A nanobody against a Planctomycetaceae STAS domain-containing protein

The nanobody covers a patch of helices and loops on a STAS domain-containing protein from Planctomycetaceae, where aliphatic side chains lie among acidic ones. All structures here are models, and every outcome rests on computed predictions, not on measured affinity.

Target sequence: MKTAQETFDVYQSGELCVIGFGDRDPLDISVPDCQDELNRLIEKTGGKALAVDMTGLKLIASGMLGLLASLNRDGVRVMLFNPSEDILEVLDITNLNQLISTHTVEV

Starting nanobody: DVQLQASGGGSVQAGGSLRLSCVASQNILNFVLLGWYRQVPGSQRERVALIVDEHSSYAGSVEGRFTISRDNAKNSIYLQMNNLKPEDSAVYYCRAAGRGEYWGQGTQVTVSS

Backbone model:
Amino acid sequence: MKTAQETFDVYQSGELCVIGFGDRDPLDISVPDCQDELNRLIEKTGGKALAVDMTGLKLIASGMLGLLASLNRDGVRVMLFNPSEDILEVLDITNLNQLISTHTVEV
Amino acid sequence: DVQLQASGGGSVQAGGSLRLSCVASQNILNFVLLGWYRQVPGSQRERVALIVDEHSSYAGSVEGRFTISRDNAKNSIYLQMNNLKPEDSAVYYCRAAGRGEYWGQGTQVTVSS
């Protein structure tokens, strides 16, 4: 049964949590609400790592990336999968690529 | 829909300055990424300068000489280009990206030695 989340979908929970934004427009997602939902997920699962599926996303707000980076400071290893070139540029210009690793998965 | 109107190009001798302007038809705070790119015929369009929130980034070839800025009240972004070189000659395009991606029509910059 899929965990009910307003701002993201949970693909997998546990020590490694895997999430995605589904059909949501990333620019419409409330950063504070997403923060609350992520914190609850990590606390509930004891998660030590978070993988975020970025496949098909053209762009995402820098504030959302900052939220994800903040989990790294809390001891959660954050990984983004299949980020677009524009998302990679945002990570670089904001220096968040130092806190968030990125990965490309062959399709 | 969003329209971007670029202006400020022209001809200048090496060492001179130009200021490019780009006016958006909508609030530029609706965009994640604002920037300037340039293209010489036969080459790929290249990044010159970007703004994301309070951060700016520059291509190495223009760093220290060009300054990108914005005026949110005027829905405008600017590129101040100082100490211009013949290598800076190109068509300059402004870009706004967020929910969609929009480009200005381009403004020609020509720097003679």

Numbering is sequential along each chain, not by an antibody scheme. At the outset, the binder's CDR1 meets target L27, L59 and A61 through V32. CDR2 lies against target S62, V90, I93 and T94, while CDR3 reaches target D25, L27, D28 and D86. Each trial mutates the current lead, initially this starting design.

Trial 1 makes R95P in CDR3, which is predicted to strongly disfavor complex formation relative to the current lead. The arginine forms a salt bridge with target D86, whereas the proline variant cannot be placed reliably on the target. Losing the charge is a likely cause, and proline may also strain the backbone.

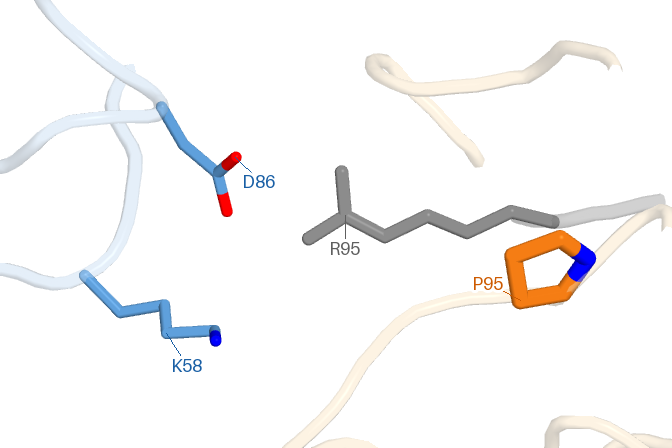
R95P overlaid on the earlier design's pose near target K58 and D86, with the old side chain gray, the new one orange and target residues blue. These views use one predicted model apiece and draw its polar contacts as dashes; the text follows the consensus of the predictions, so the two can differ.

After R99V in trial 2, also in CDR3, the binder shows a predicted gain in affinity. Arginine pairs with target D25 and D28 and rests against L27; valine keeps only the L27 contact. The contacts alone do not explain the gain, though exposed salt bridges may repay little of the cost of ordering a long side chain. R99V is carried forward.

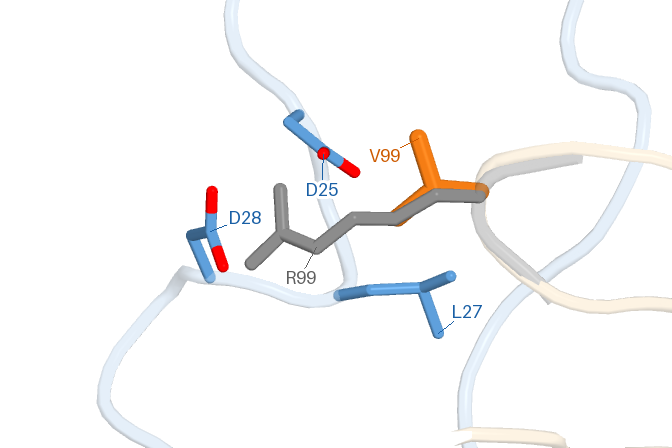
R99V beside target D25, L27 and D28.

The D53L form in trial 3 is computed to perform far worse than the current lead. This CDR2 aspartate hydrogen-bonds to target S62, and with leucine no dependable binding mode emerges. A hydrocarbon side chain probably leaves the serine hydroxyl without its partner.

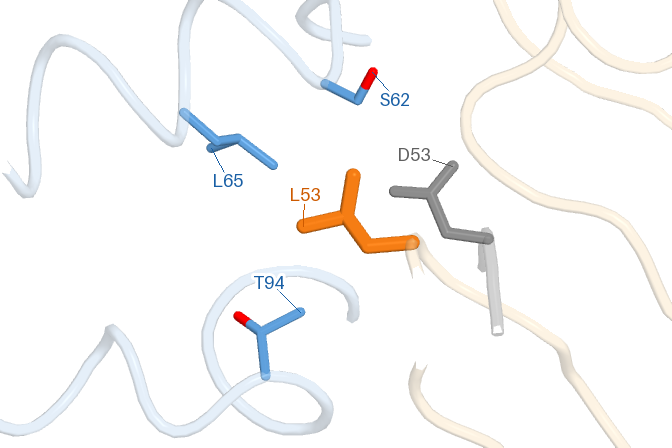
D53L with target S62, L65 and T94.

Trial 4 puts H55T in CDR2, and the variant is expected to associate much less readily. Histidine lies across target I93 and T94, but threonine reaches only I93. The ring seems to cover a stretch of helix that the shorter side chain cannot span.

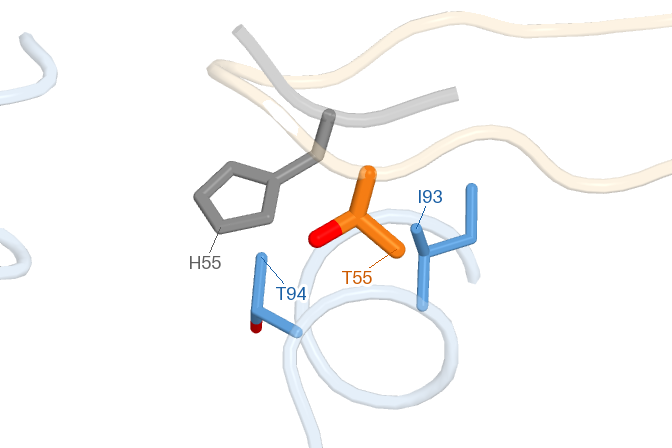
H55T next to target I93 and T94.

In trial 5, the CDR2 mutation V52T is predicted to weigh heavily against complex formation. Valine sits against target V90 and I93, while the threonine variant yields no trustworthy complex. The two residues have nearly the same shape, which points to the cost of putting a hydroxyl in a nonpolar contact.

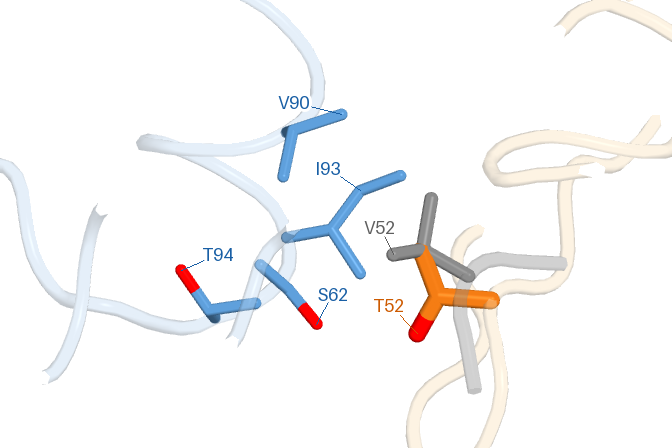
V52T among target S62, V90, I93 and T94.

With L50Y in trial 6, modelled affinity falls far below that of the current lead. This CDR2 leucine touches target E89 and I93, and tyrosine leaves the binder's placement uncertain. A broad, rigid ring may not fit where the leucine does.

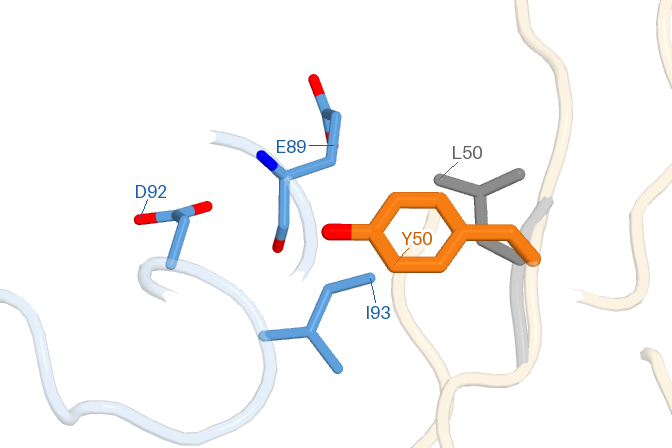
L50Y superimposed on the earlier design's pose, with target E89, D92 and I93.

Trial 7 tests S57K in CDR2, and this form performs better in the predictions. Serine touches target I93; lysine retains that contact and adds a salt bridge to target D92. Its hydrocarbon stem and charged tip plausibly suit these neighboring nonpolar and acidic residues. Elsewhere, binder L33 comes into contact with target D86, and binder E101 no longer sits close to that like charge. S57K joins R99V in the current lead.

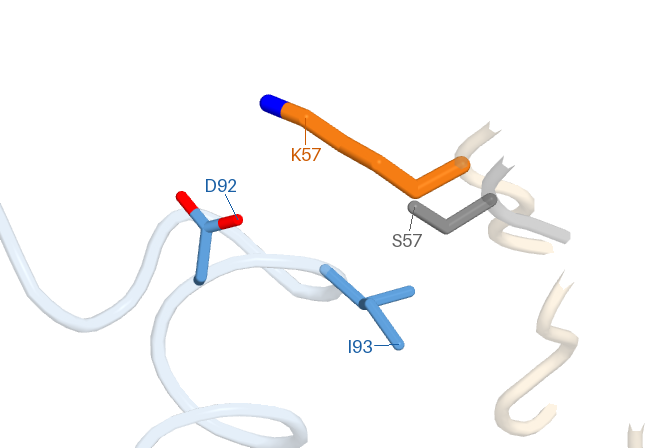
S57K alongside target D92 and I93.

The V32W variant of trial 8 is predicted to associate far less readily. In the current lead, this CDR1 valine contacts target L27 and L59. Tryptophan keeps L59 and reaches P26, I60 and A61, but gives up L27, while binder V52 loses target T94. The bulky ring may shift the binder enough to spoil the fit of CDR2, despite touching more of the target itself.

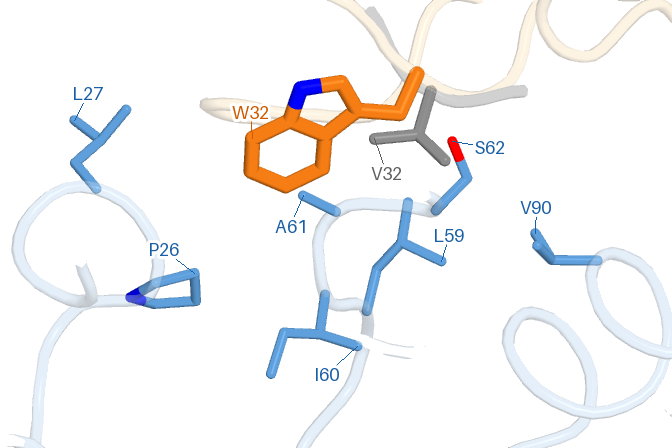
V32W with target P26, L27, L59, I60, A61, S62 and V90.

Trial 9 introduces G98D in CDR3, which the modelling suggests disfavors the complex. Glycine only grazes target L27 and L59, and aspartate merely adds a glancing contact with K58. Meanwhile, binder R95 approaches target K58 and binder E101 approaches target D86, both like-charge pairings, and binder L33 loses D86. The side chain appears to unsettle its surroundings while gaining little.

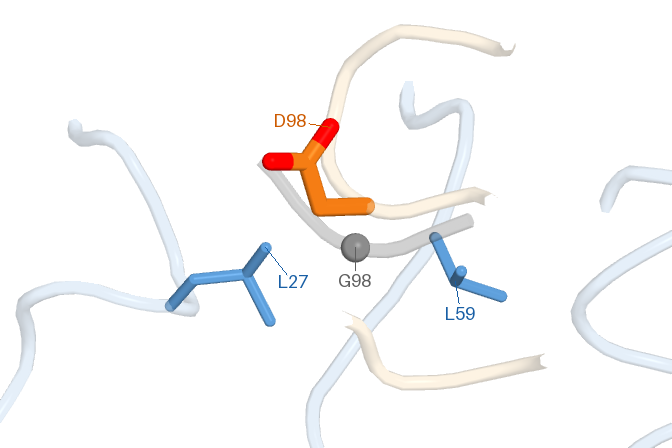
G98D near target L27 and L59.

After G98R in trial 10, the binder shows a loss in predicted affinity. Arginine makes firmer contact with target L27 than glycine does, but binder L33 moves from target D86 to E89, and binder E101 again nears D86. Since both charges fare worse, the trouble may be having a side chain here at all.

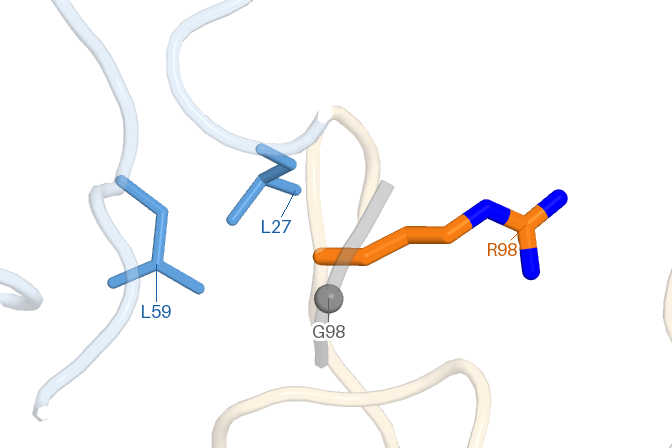
G98R near target L27 and L59.

The G98P form in trial 11 performs far worse, by prediction, than the current lead. Glycine's light contact with target L27 and L59 gives way to a model with no settled orientation. Together, the substitutions here suggest that CDR3 relies on glycine's small size or backbone freedom, which proline restricts most severely.

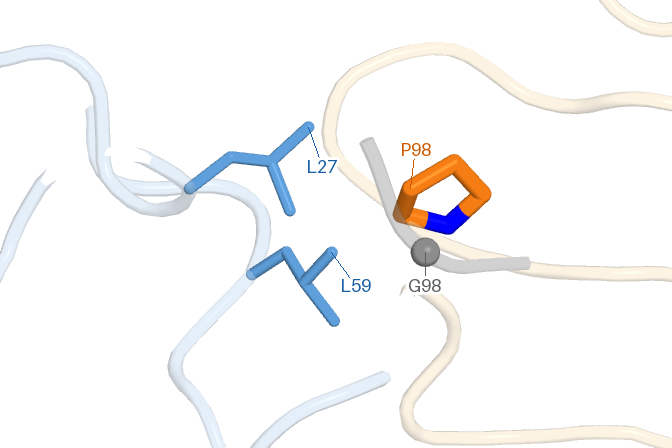
G98P near target L27 and L59.

Trial 12 makes R95H in CDR3, and the variant is computed to associate much less readily. Arginine's salt bridge to target D86 is removed, and no reliable complex is found. Histidine is shorter and mostly uncharged at neutral pH, so it probably cannot stand in for arginine.

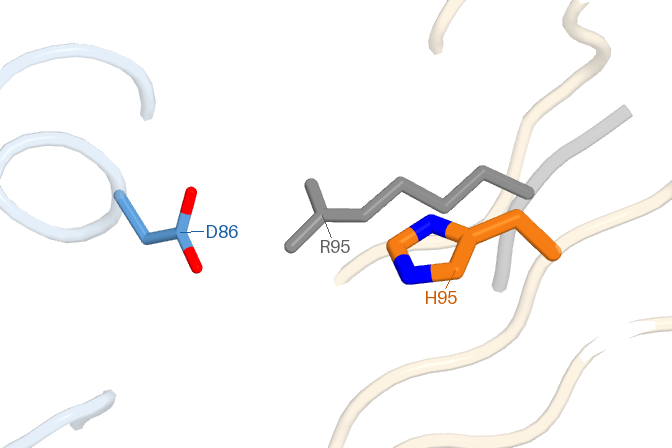
R95H with target D86.

Relative to the current lead, L33V in trial 13 is predicted to disfavor binding markedly. This CDR1 leucine rests against target D86, whereas valine touches L59 instead. Binder L50 also loses target I93, and binder V52 loses T94. Leucine's extra length may help seat the binder so that CDR2 meets the helix properly.

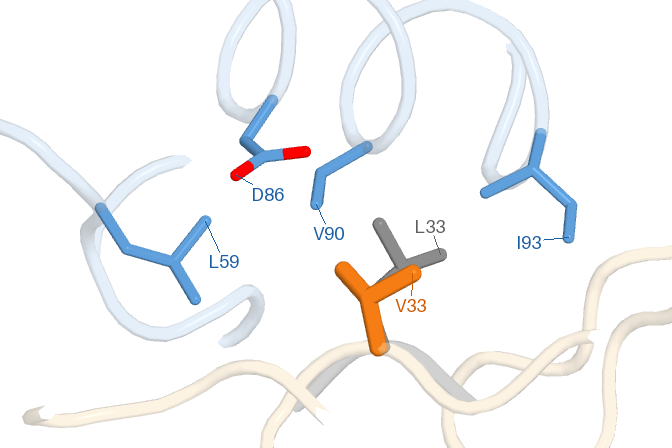
L33V among target L59, D86, V90 and I93.

With L50F in trial 14, the binder shows a large drop in expected affinity. Phenylalanine contacts target E89 and I93, just as the CDR2 leucine does, but binder L33 loses target D86. That small change hardly accounts for the size of the drop. Alongside the tyrosine result, it suggests that the ring itself fits poorly, with or without a hydroxyl.

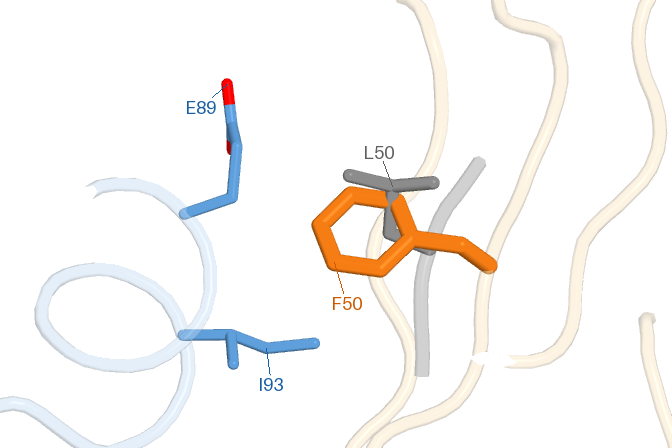
L50F against target E89 and I93.

In trial 15, the R95F form is modelled as performing far worse. Phenylalanine cannot reproduce the CDR3 arginine's salt bridge to target D86, and the binder's position becomes uncertain. Proline, histidine and phenylalanine differ widely in shape but all lack a long cationic side chain, the likeliest common cause.

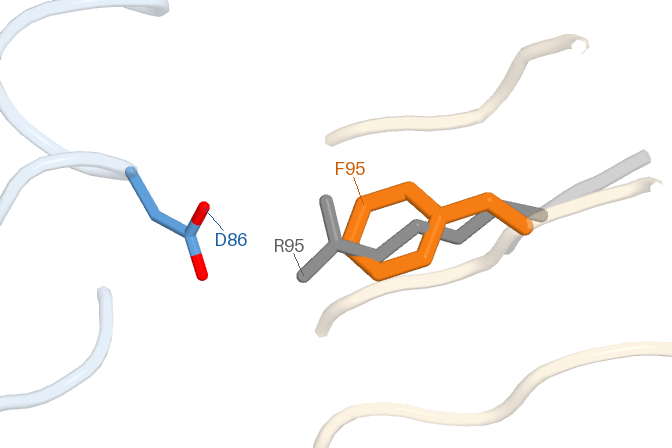
R95F with target D86.

Trial 16 tries V52Q in CDR2, giving a variant predicted to associate far less readily. In the current lead, valine nestles against target V90, I93 and T94; glutamine produces no convincing arrangement. As with threonine, a polar group seems ill suited to this largely nonpolar spot, and the added length may compound the problem.

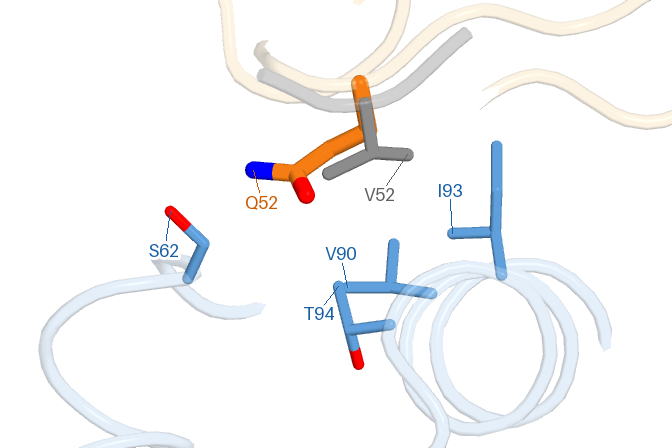
V52Q among target S62, V90, I93 and T94.

A97D, the CDR3 mutation in trial 17, is computed to disfavor complex formation sharply. Alanine just brushes target L59, and the aspartate variant has no well-defined placement. So slight a contact explains little, but a larger, charged group could be unwelcome beside that leucine or be repelled by target D86.

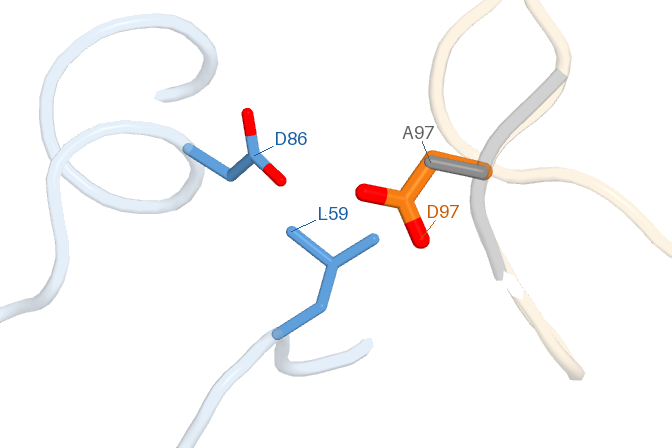
A97D laid onto the earlier design's pose, with target L59 and D86.

After V99S in trial 18, the binder shows a predicted gain in affinity over the current lead. The CDR3 valine leans on target L27, and serine trades that contact for a hydrogen bond to target D25. Both improve on the original arginine, so a short side chain seems to suit this position, with a hydroxyl adding a good match to the aspartate. V99S is kept.

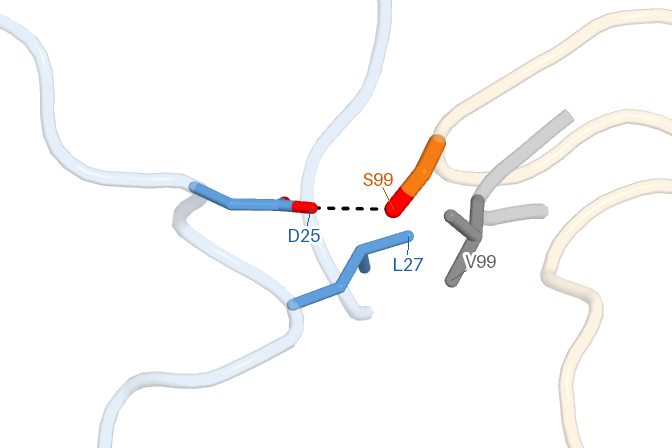
V99S beside target D25 and L27.

The best design overall carries S57K and R99S, the latter reached by way of valine. It is predicted to bind far better than the starting nanobody, and its interface is modelled with confidence.

Final nanobody: DVQLQASGGGSVQAGGSLRLSCVASQNILNFVLLGWYRQVPGSQRERVALIVDEHSKYAGSVEGRFTISRDNAKNSIYLQMNNLKPEDSAVYYCRAAGSGEYWGQGTQVTVSS

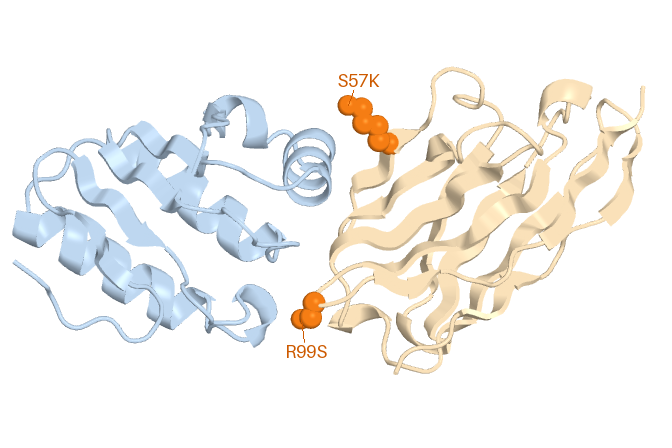
The whole final complex, with the target pale blue, the binder pale orange and the side chains that differ from the start as orange spheres.

For this target, the predictions favor closely fitted aliphatic side chains, flanked by polar partners for its acidic residues. Binder V52 and L50 cover the helical surface around target V90 and I93, with H55 spanning I93 and T94. Binder V32 meets target L27, L59 and A61, and binder L33 rests on target D86. Around these, the models favor arginine at binder position 95 for target D86, lysine at 57 for target D92, aspartate at 53 for target S62, and serine at 99 for target D25. The framework's R47 also pairs with target E89 in the final model, although no trial tests its contribution.

The predictions argue against aromatic rings at binder positions 32 and 50, polar groups at 52, shorter side chains at 33 and 55, and losing the polar partners at 53 and 95. They favor keeping alanine at 97 and glycine at 98. Positive charge is best judged site by site: it is favored opposite target D86 and D92, while a short, neutral hydrogen-bond donor is preferred opposite target D25.